A tryptophan sits in a loop of the large ribosomal subunit protein eL22 from Schizosaccharomyces pombe, and a nanobody design gathers its CDR2 and CDR3 loops around it. Every structure and binding effect described here is computed, not measured.

Target sequence: MVKKNTKVSNKYIIDATAAVNDKIFDVAAFEKYLIDRIKVDGKTGNLGSSVVVSREGSSKIAVIAHIDFSGRYLKYLTKKFLKKHSLRDWLRVVSTKKGVYELRYYNVVVGNDEEEQ

Starting nanobody: EVQLVESGGGLVKPGGSLRLSCAASGRSISDYNMAWFRQAPGKEREFVSAIFKFDIIRYADSVKGRFTISRDNAKNSLYLQMNSLRAEDTAVYYCAAGSRSGLSYRPSAFDYWGQGTLVTVSS

A model of the two together, with the target as the first chain:
């Protein structure tokens, strides 16, 4: 019987484009925060080659995990960063598809197909 | 808590310009999301523009490129520069203040309102 529980480490994307365009989200500070705060073997500052955090363009962060690493954990750290910078009441972390998270504003009124009003 | 008084409305020909002012008292406008709404006869009150916390600025699609919102914290005032005015811009314009987080364009997100100033665009 083929082993069904083999884990494959995945790539995660955090898309902060809306908040970066409004100049309220510092992607470089967020990158450093993730590098400093992600725990590997229960320790921060222990990423090595197990978890790679990088920029993707000017407004996105990629996290590539070669160990057991959940999207929920990444979402948790992202929410903590938002709270540290007084943005948590303004931005929500929304899963748009598997492994992709977007920072969206609360209370956006339904518009046509343009950007939010 | 905060009181808002609009001024600057009037009659203007199509293609003209007006500058609306909203003088605030009681509290600093820097504590609030500040917005302009308008209401034409027989229509619901609609969002025009806002300056939210963090100086995030938004415009309704119908006014983008023609209207400019600004504020002067030292004068405790909000402004709306309206250029290239059209007949469909005819409405009573309201200044509003709210403290709710997020980017809501709904009137219910704003707790304090002025009495309004009438803008009529007509030949």
């Amino acid at each position: 019987m083929v082993k069904k529980n083999t884990k494959v480490s995945n790539k995660y994307i955090i898309d902060a484009t809306a908040a970066v365009n409004d100049k309220i989200f510092d992607v470089a500070a967020f990158e450093k925060y993730l590098i400093d705060r992600i725990k590997v073997d229960g320790k921060t500052g222990n990423l090595g080659s197990s978890v790679v955090v990088s920029r993707e363009g000017s407004s996105k962060i990629a996290v590539i995990a070669h160990i057991d690493f959940s999207g929920r954990y990444l979402k948790y750290l992202t929410k903590k960063f938002l709270k540290k910078h007084s943005l948590r009441d303004w931005l929500r972390v929304v899963s748009t598809k598997k492994g992709v998270y977007e920072l969206r504003y609360y209370n956006v009124v339904v518009g046509n197909d343009e950007e939010e009003q | 808590e905060v009181q808002l008084v609009e001024s600057g409305g009037g009659l203007v020909k199509p293609g003209g310009s007006l500058r609306l002012s909203c003088a605030a008292s009681g509290r600093s406008i820097s504590d609030y999301n500040m917005a302009w709404f308008r209401q034409a006869p027989g229509k619901e009150r609609e969002f025009v523009s806002a300056i939210f916390k963090f100086d995030i600025i938004r415009y309704a699609d119908s006014v983008k490129g023609r209207f400019t919102i600004s504020r002067d914290n030292a004068k405790n005032s909000l402004y709306l520069q309206m250029n290239s005015l059209r007949a469909e811009d005819t409405a009573v314009y309201y200044c509003a203040a709210g403290s709710r987080s997020g980017l809501s364009y709904r009137p219910s997100a704003f707790d304090y309102w002025g009495q309004g100033t009438l803008v009529t665009v007509s030949s």

Numbering runs sequentially along each chain, making that tryptophan target Trp90. Each step makes substitutions in the incumbent, the best nanobody so far.

## Step 1

Binder Lys53 rests against target Trp90. Binder Ser101 touches target Asp89 and hydrogen-bonds with Trp90 and Asn107, while binder Tyr105 has no lasting contact. What follows from Lys53→Leu + Ser101→Val + Tyr105→Arg?

Prediction: The calculation strongly disfavors the variant and finds no reliable placement for it. Losing serine's hydroxyl may contribute, but the substitutions cannot be judged separately.

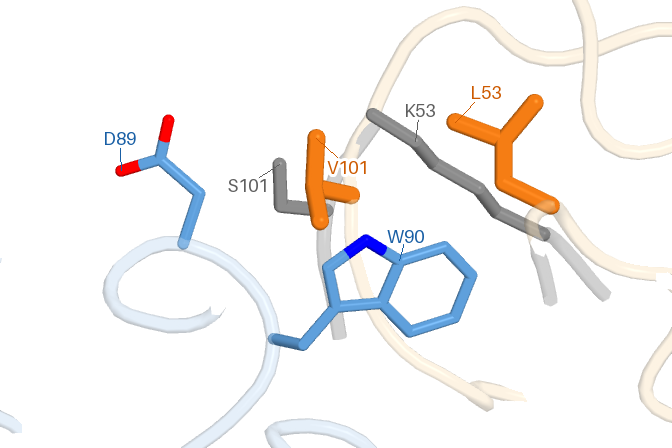
Ser101→Val and Lys53→Leu are shown with old side chains gray, new ones orange, and target Asp89 and Trp90 blue. Each close-up shows one of several predicted models, with close polar atoms joined by dashes; only those that persist from model to model count as bonds in the text.

## Step 2

Binder Phe54 lies against target Ile24, Leu87 and Trp90, and binder Ser101 meets target Asp89, Trp90 and Asn107. How does Phe54→Pro + Ser101→Pro fare?

Prediction: It comes out far behind, with no dependable binding geometry, so the starting design stays. Proline restricts the backbone, and these loops may not accommodate both restrictions in their present sequence.

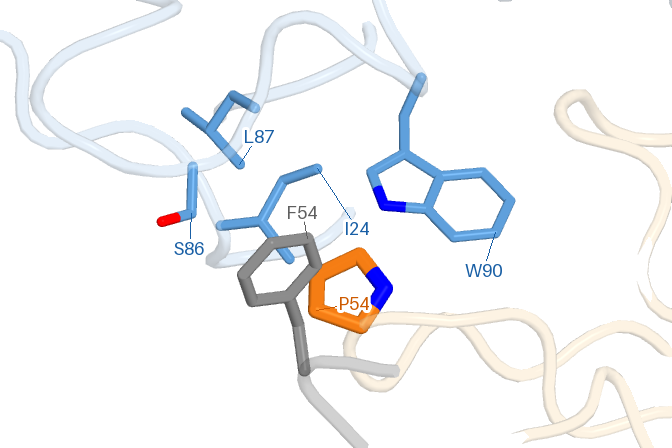
Phe54→Pro is shown with target Ile24, Ser86, Leu87 and Trp90.

## Step 3

Binder Phe54 still covers target Ile24, Leu87 and Trp90. Binder Asp55 has no stable partner, and Gly102 grazes target Asp89, Trp90 and Tyr106. What does Phe54→Pro + Asp55→Gly + Gly102→Gln do?

Prediction: The variant is predicted to bind more tightly and becomes the incumbent. Pro54 keeps target Trp90, Gly55 brushes target Asp22 and Ile24, and Gln102 skims target Trp90, Asn107 and Val109. The nanobody shifts, and its Leu103 switches backbone hydrogen-bonding partner from target Tyr106 to Val109. Flexible glycine may make the neighboring proline easier to accept, though no single substitution can be credited.

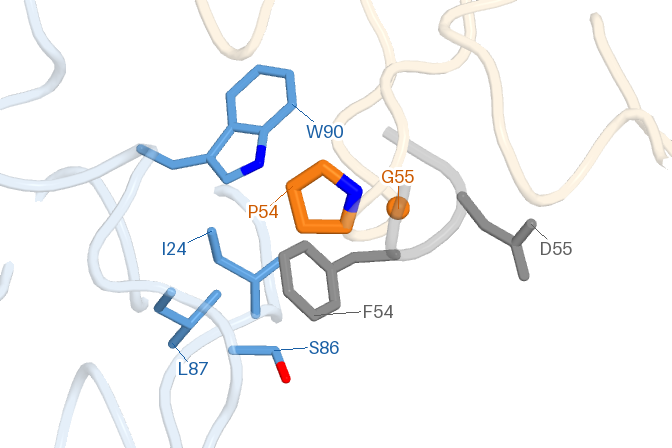
Phe54→Pro and Asp55→Gly appear with target Ile24, Ser86, Leu87 and Trp90.

## Step 4

Binder Ser101 now sits against target Asp89 and Trp90, and binder Tyr105 against target Val110. What is the effect of Ser101→Pro + Tyr105→Thr?

Prediction: The modelled interaction gets slightly stronger, and both substitutions are kept. Pro101 retains serine's partners. Thr105 pairs backbone to backbone with target Val109 and hydrogen-bonds to the Gly111 backbone. Binder Ser104 gains target Val109, while binder Lys53 leaves Trp90. Closer pairing of CDR3 with this target loop may explain the gain.

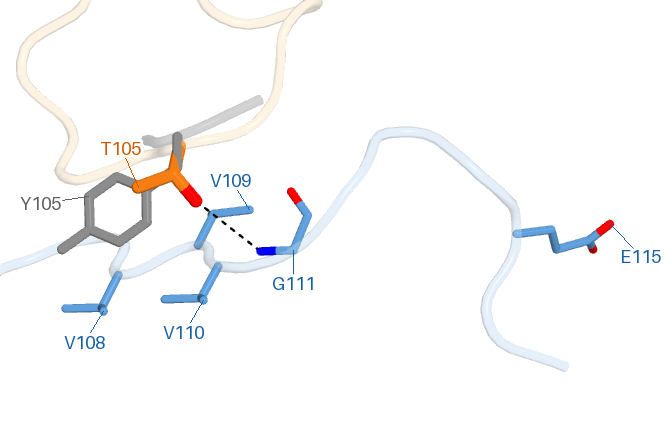
Tyr105→Thr is drawn with target Val108, Val109, Val110, Gly111 and Glu115.

## Step 5

Binder Arg100 only grazes target Trp90, whereas binder Arg106 leans on target Val109 and Asp113. How does Arg100→Trp + Arg106→Tyr compare?

Prediction: It comes out slightly behind and is dropped. Trp100 remains marginal, and Tyr106 meets target Val109 and Gly111. Binder Lys53, Ser104 and Thr105 gain contacts, but removing positive charge near target Asp113 may outweigh them.

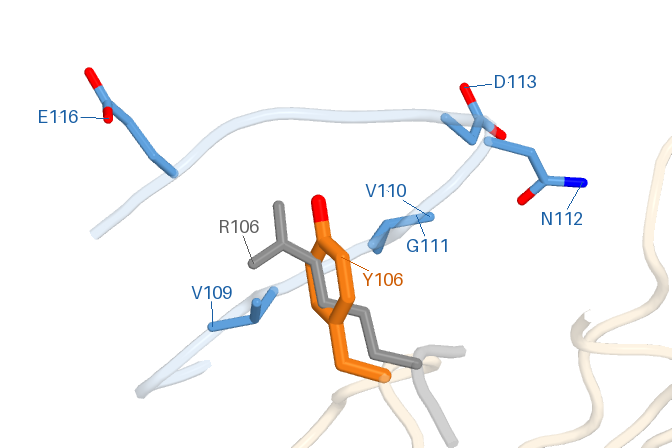
Arg106→Tyr appears with target Val109 through Asp113 and Glu116.

## Step 6

Binder Phe52 and Pro54 touch target Trp90, and binder Ile56 contacts target Asp22, Ile24 and Tyr105. What comes of Phe52→Tyr + Pro54→Ile + Ile56→Val?

Prediction: Modelled binding is about the same, so the incumbent stays. Tyr52 and Ile54 keep Trp90, while Val56 reaches only target Asp22 and Ile24. Binder Lys53 and Pro107 gain packing as Leu103 and Ser104 lose some, so the changes may cancel.

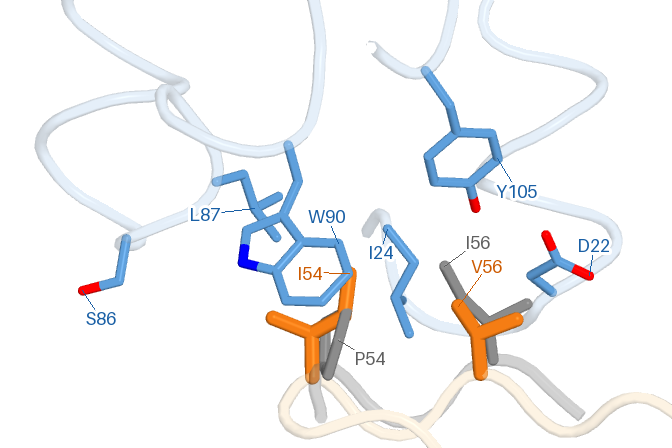
Ile56→Val and Pro54→Ile are shown with target Asp22, Ile24, Leu87, Trp90 and Tyr105.

## Step 7

Binder Ala109 makes no consistent contact with the target. What does Ala109→Asp do?

Prediction: The calculation has no real preference, and alanine remains. Binder Lys53 regains target Trp90, but Asp109 only brushes target Val109, probably too lightly to matter here.

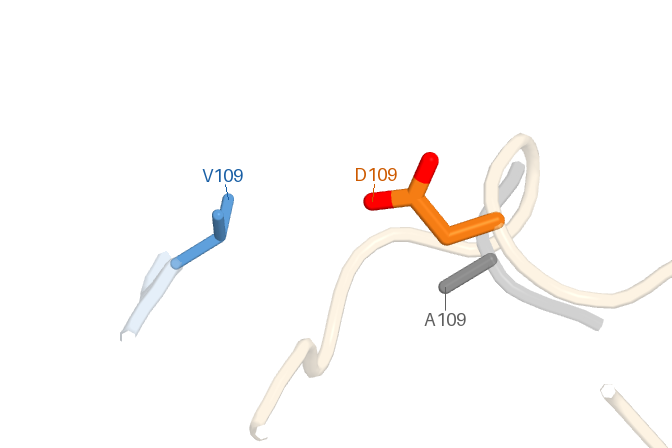
Ala109→Asp is drawn beside target Val109.

## Step 8

Binder Ile56 nestles against target Asp22, Ile24 and Tyr105. How does Ile56→Val fare alone?

Prediction: It is slightly favored by the calculation and is carried forward. Valine keeps the same partners with one carbon fewer, suggesting that a compact branched side chain fits a little more comfortably.

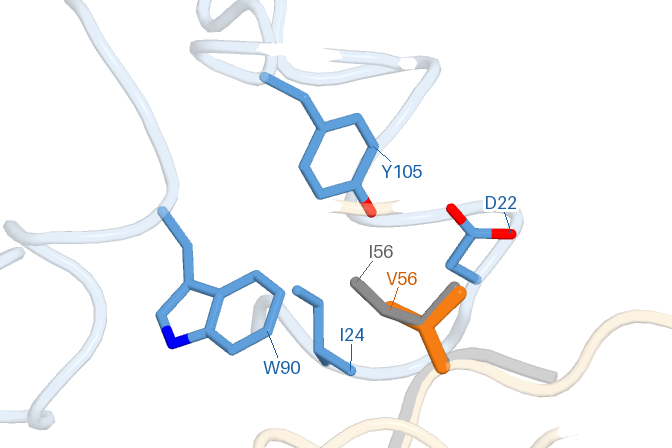
Ile56→Val appears with target Asp22, Ile24, Trp90 and Tyr105.

## Step 9

Binder Val56 touches target Asp22, Ile24 and Tyr105, and binder Gln102 rests on target Asn107. What follows from Val56→Ile + Gln102→Arg?

Prediction: Expected binding is essentially unchanged, and the incumbent holds. Ile56 keeps valine's partners, while Arg102 hydrogen-bonds to the target Asp89 backbone and contacts Tyr106. Binder Ser104 and Arg106 also gain contacts. These gains may be offset because binder Leu103 loses target Val108 and its backbone bonds with Asn107 and Val109.

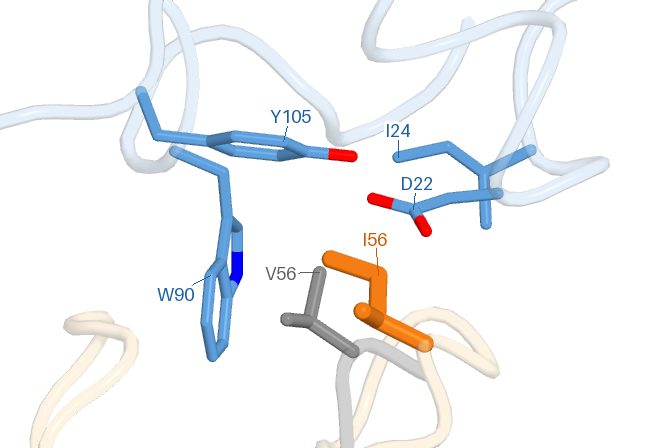
Val56→Ile is shown with target Asp22, Ile24, Trp90 and Tyr105.

## Step 10

Binder Pro101 lies against target Asp89 and Trp90. Binder Leu103 contacts target Trp90, Tyr105 and Val108, and pairs its backbone with Asn107 and Val109. What about Pro101→Ile + Leu103→His?

Prediction: The variant is predicted to bind far more weakly and is discarded. No trustworthy arrangement emerges. Freeing the proline-constrained backbone, putting polar histidine among hydrophobic residues, or both could be responsible.

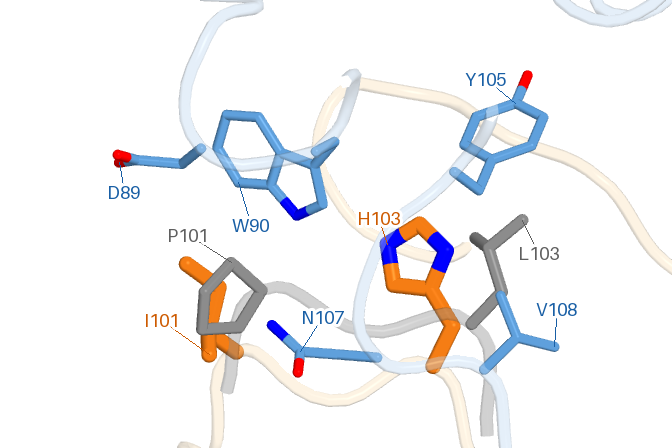
Leu103→His and Pro101→Ile appear with target Asp89, Trp90, Tyr105, Asn107 and Val108.

## Step 11

Binder Val56 sits among target Asp22, Ile24 and Tyr105, and binder Ser104 touches target Val109. How does Val56→Lys + Ser104→Phe compare?

Prediction: It falls far behind in the prediction and is not kept. The nanobody cannot be placed with confidence. A long charged lysine may suit the partly hydrophobic patch poorly, or phenylalanine may crowd the paired backbones.

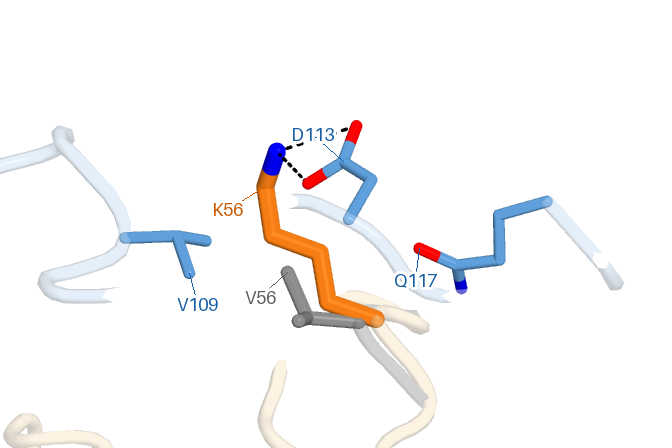
Val56→Lys is shown with target Val109, Asp113 and Gln117, the old binder overlaid on the new pose.

## Step 12

Binder Gly55 lightly brushes target Asp22 and Ile24. What is the effect of Gly55→Phe?

Prediction: The modelled interaction gets much weaker, with no convincing complex, so glycine stays. The turn after Pro54 may need a backbone shape that glycine adopts easily, or may lack room for a ring.

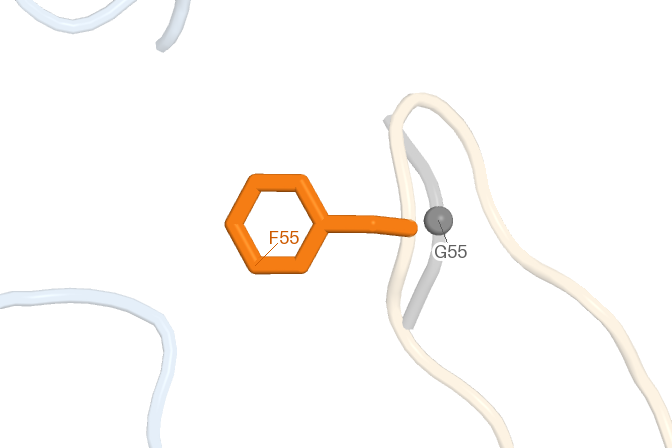
Gly55→Phe is shown with the old binder overlaid on the new pose and no target residue near enough to draw.

## Step 13

Binder Ser104 rests against target Val109. What does Ser104→Ile do?

Prediction: The calculation disfavors it, and serine remains. Ile104 still meets target Val109, and binder Phe47, Thr105 and Pro107 gain contacts. However, binder Leu103 loses its backbone bond with target Asn107, suggesting that added bulk disturbs the neighboring pairing.

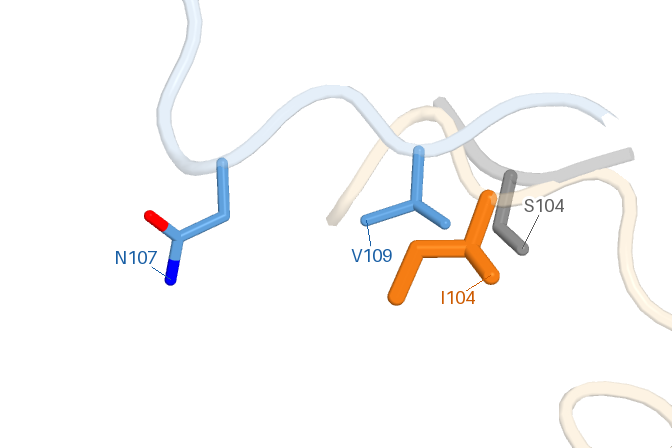
Ser104→Ile is drawn with target Asn107 and Val109.

## Step 14

Binder Phe52 leans on target Trp90, while binder Ala109 has no regular partner. What comes of Phe52→Tyr + Ala109→Asp?

Prediction: The variant comes out ahead and becomes the incumbent. Tyr52 stays on target Trp90, and Asp109 grazes target Val109. Asp109 alone makes little difference on an earlier incumbent, which points tentatively to tyrosine or the combination, although tyrosine also belongs to the neutral set in step 6. The contacts do not explain the gain.

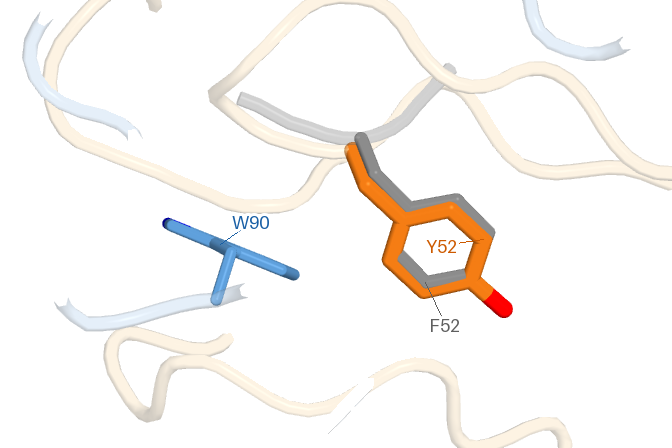
Phe52→Tyr appears beside target Trp90.

## Step 15

Binder Val56 contacts target Asp22, Ile24 and Tyr105. How does Val56→Leu fare?

Prediction: It is predicted to bind much more weakly, so valine is retained. Leu56 keeps target Asp22 and Tyr105 but loses Ile24, and binder Arg106 parts from target Asn112. Valine and isoleucine both branch next to the backbone, a shape this patch probably prefers.

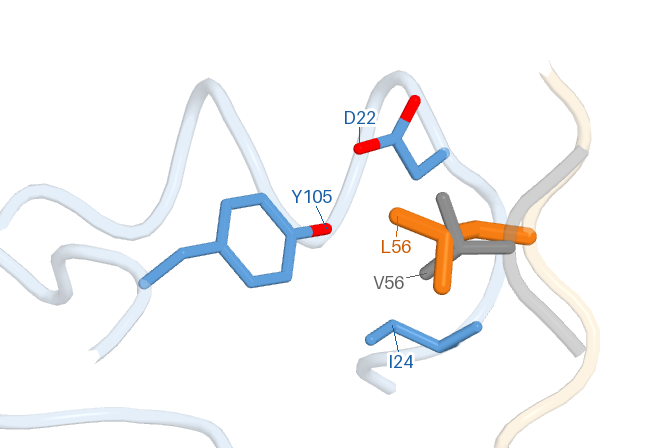
Val56→Leu is shown with target Asp22, Ile24 and Tyr105.

## What the target wants

The best design carries Phe52→Tyr + Phe54→Pro + Asp55→Gly + Ile56→Val + Ser101→Pro + Gly102→Gln + Tyr105→Thr + Ala109→Asp. It is predicted to bind far more tightly than the start, through a confidently modelled interface.

Final nanobody: EVQLVESGGGLVKPGGSLRLSCAASGRSISDYNMAWFRQAPGKEREFVSAIYKPGVIRYADSVKGRFTISRDNAKNSLYLQMNSLRAEDTAVYYCAAGSRPQLSTRPSDFDYWGQGTLVTVSS

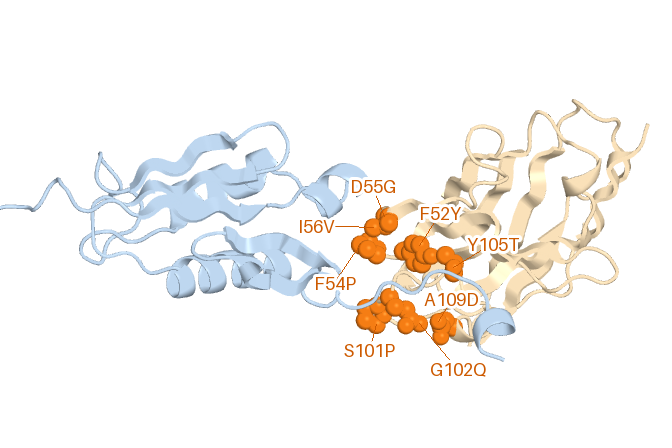
The final complex shows the target in pale blue and the binder in pale orange, with side chains that differ from the start as orange spheres.

The predictions favor surrounding target Trp90 with rings and other nonpolar surface, supplied by binder Tyr52, Pro54, Pro101 and Leu103, with Asn33 and Lys53 alongside. Context matters: the prolines are disfavored as a pair in the starting design but accepted with Gly55 and Gln102. At target Asp22, Ile24 and Tyr105, the preferred binder residue is Val56, with isoleucine close behind, while binder Arg58 forms a salt bridge to Asp22.

In CDR3, the calculation favors backbone pairing of binder Leu103 and Thr105 with the target's Asn107 to Val109 stretch, with small Ser104 between them. Binder Arg106 and Ser108 extend the interface to target Asn112 and Asp113.

The predictions argue against phenylalanine at binder position 55, leucine at 56 and bulk at 104. Lys56, His103, and valine or isoleucine at 101 are also suspect, though each is tested only in combination. Extra contacts bring no predicted gain when Leu103's backbone pairing with target Asn107 is lost along the way.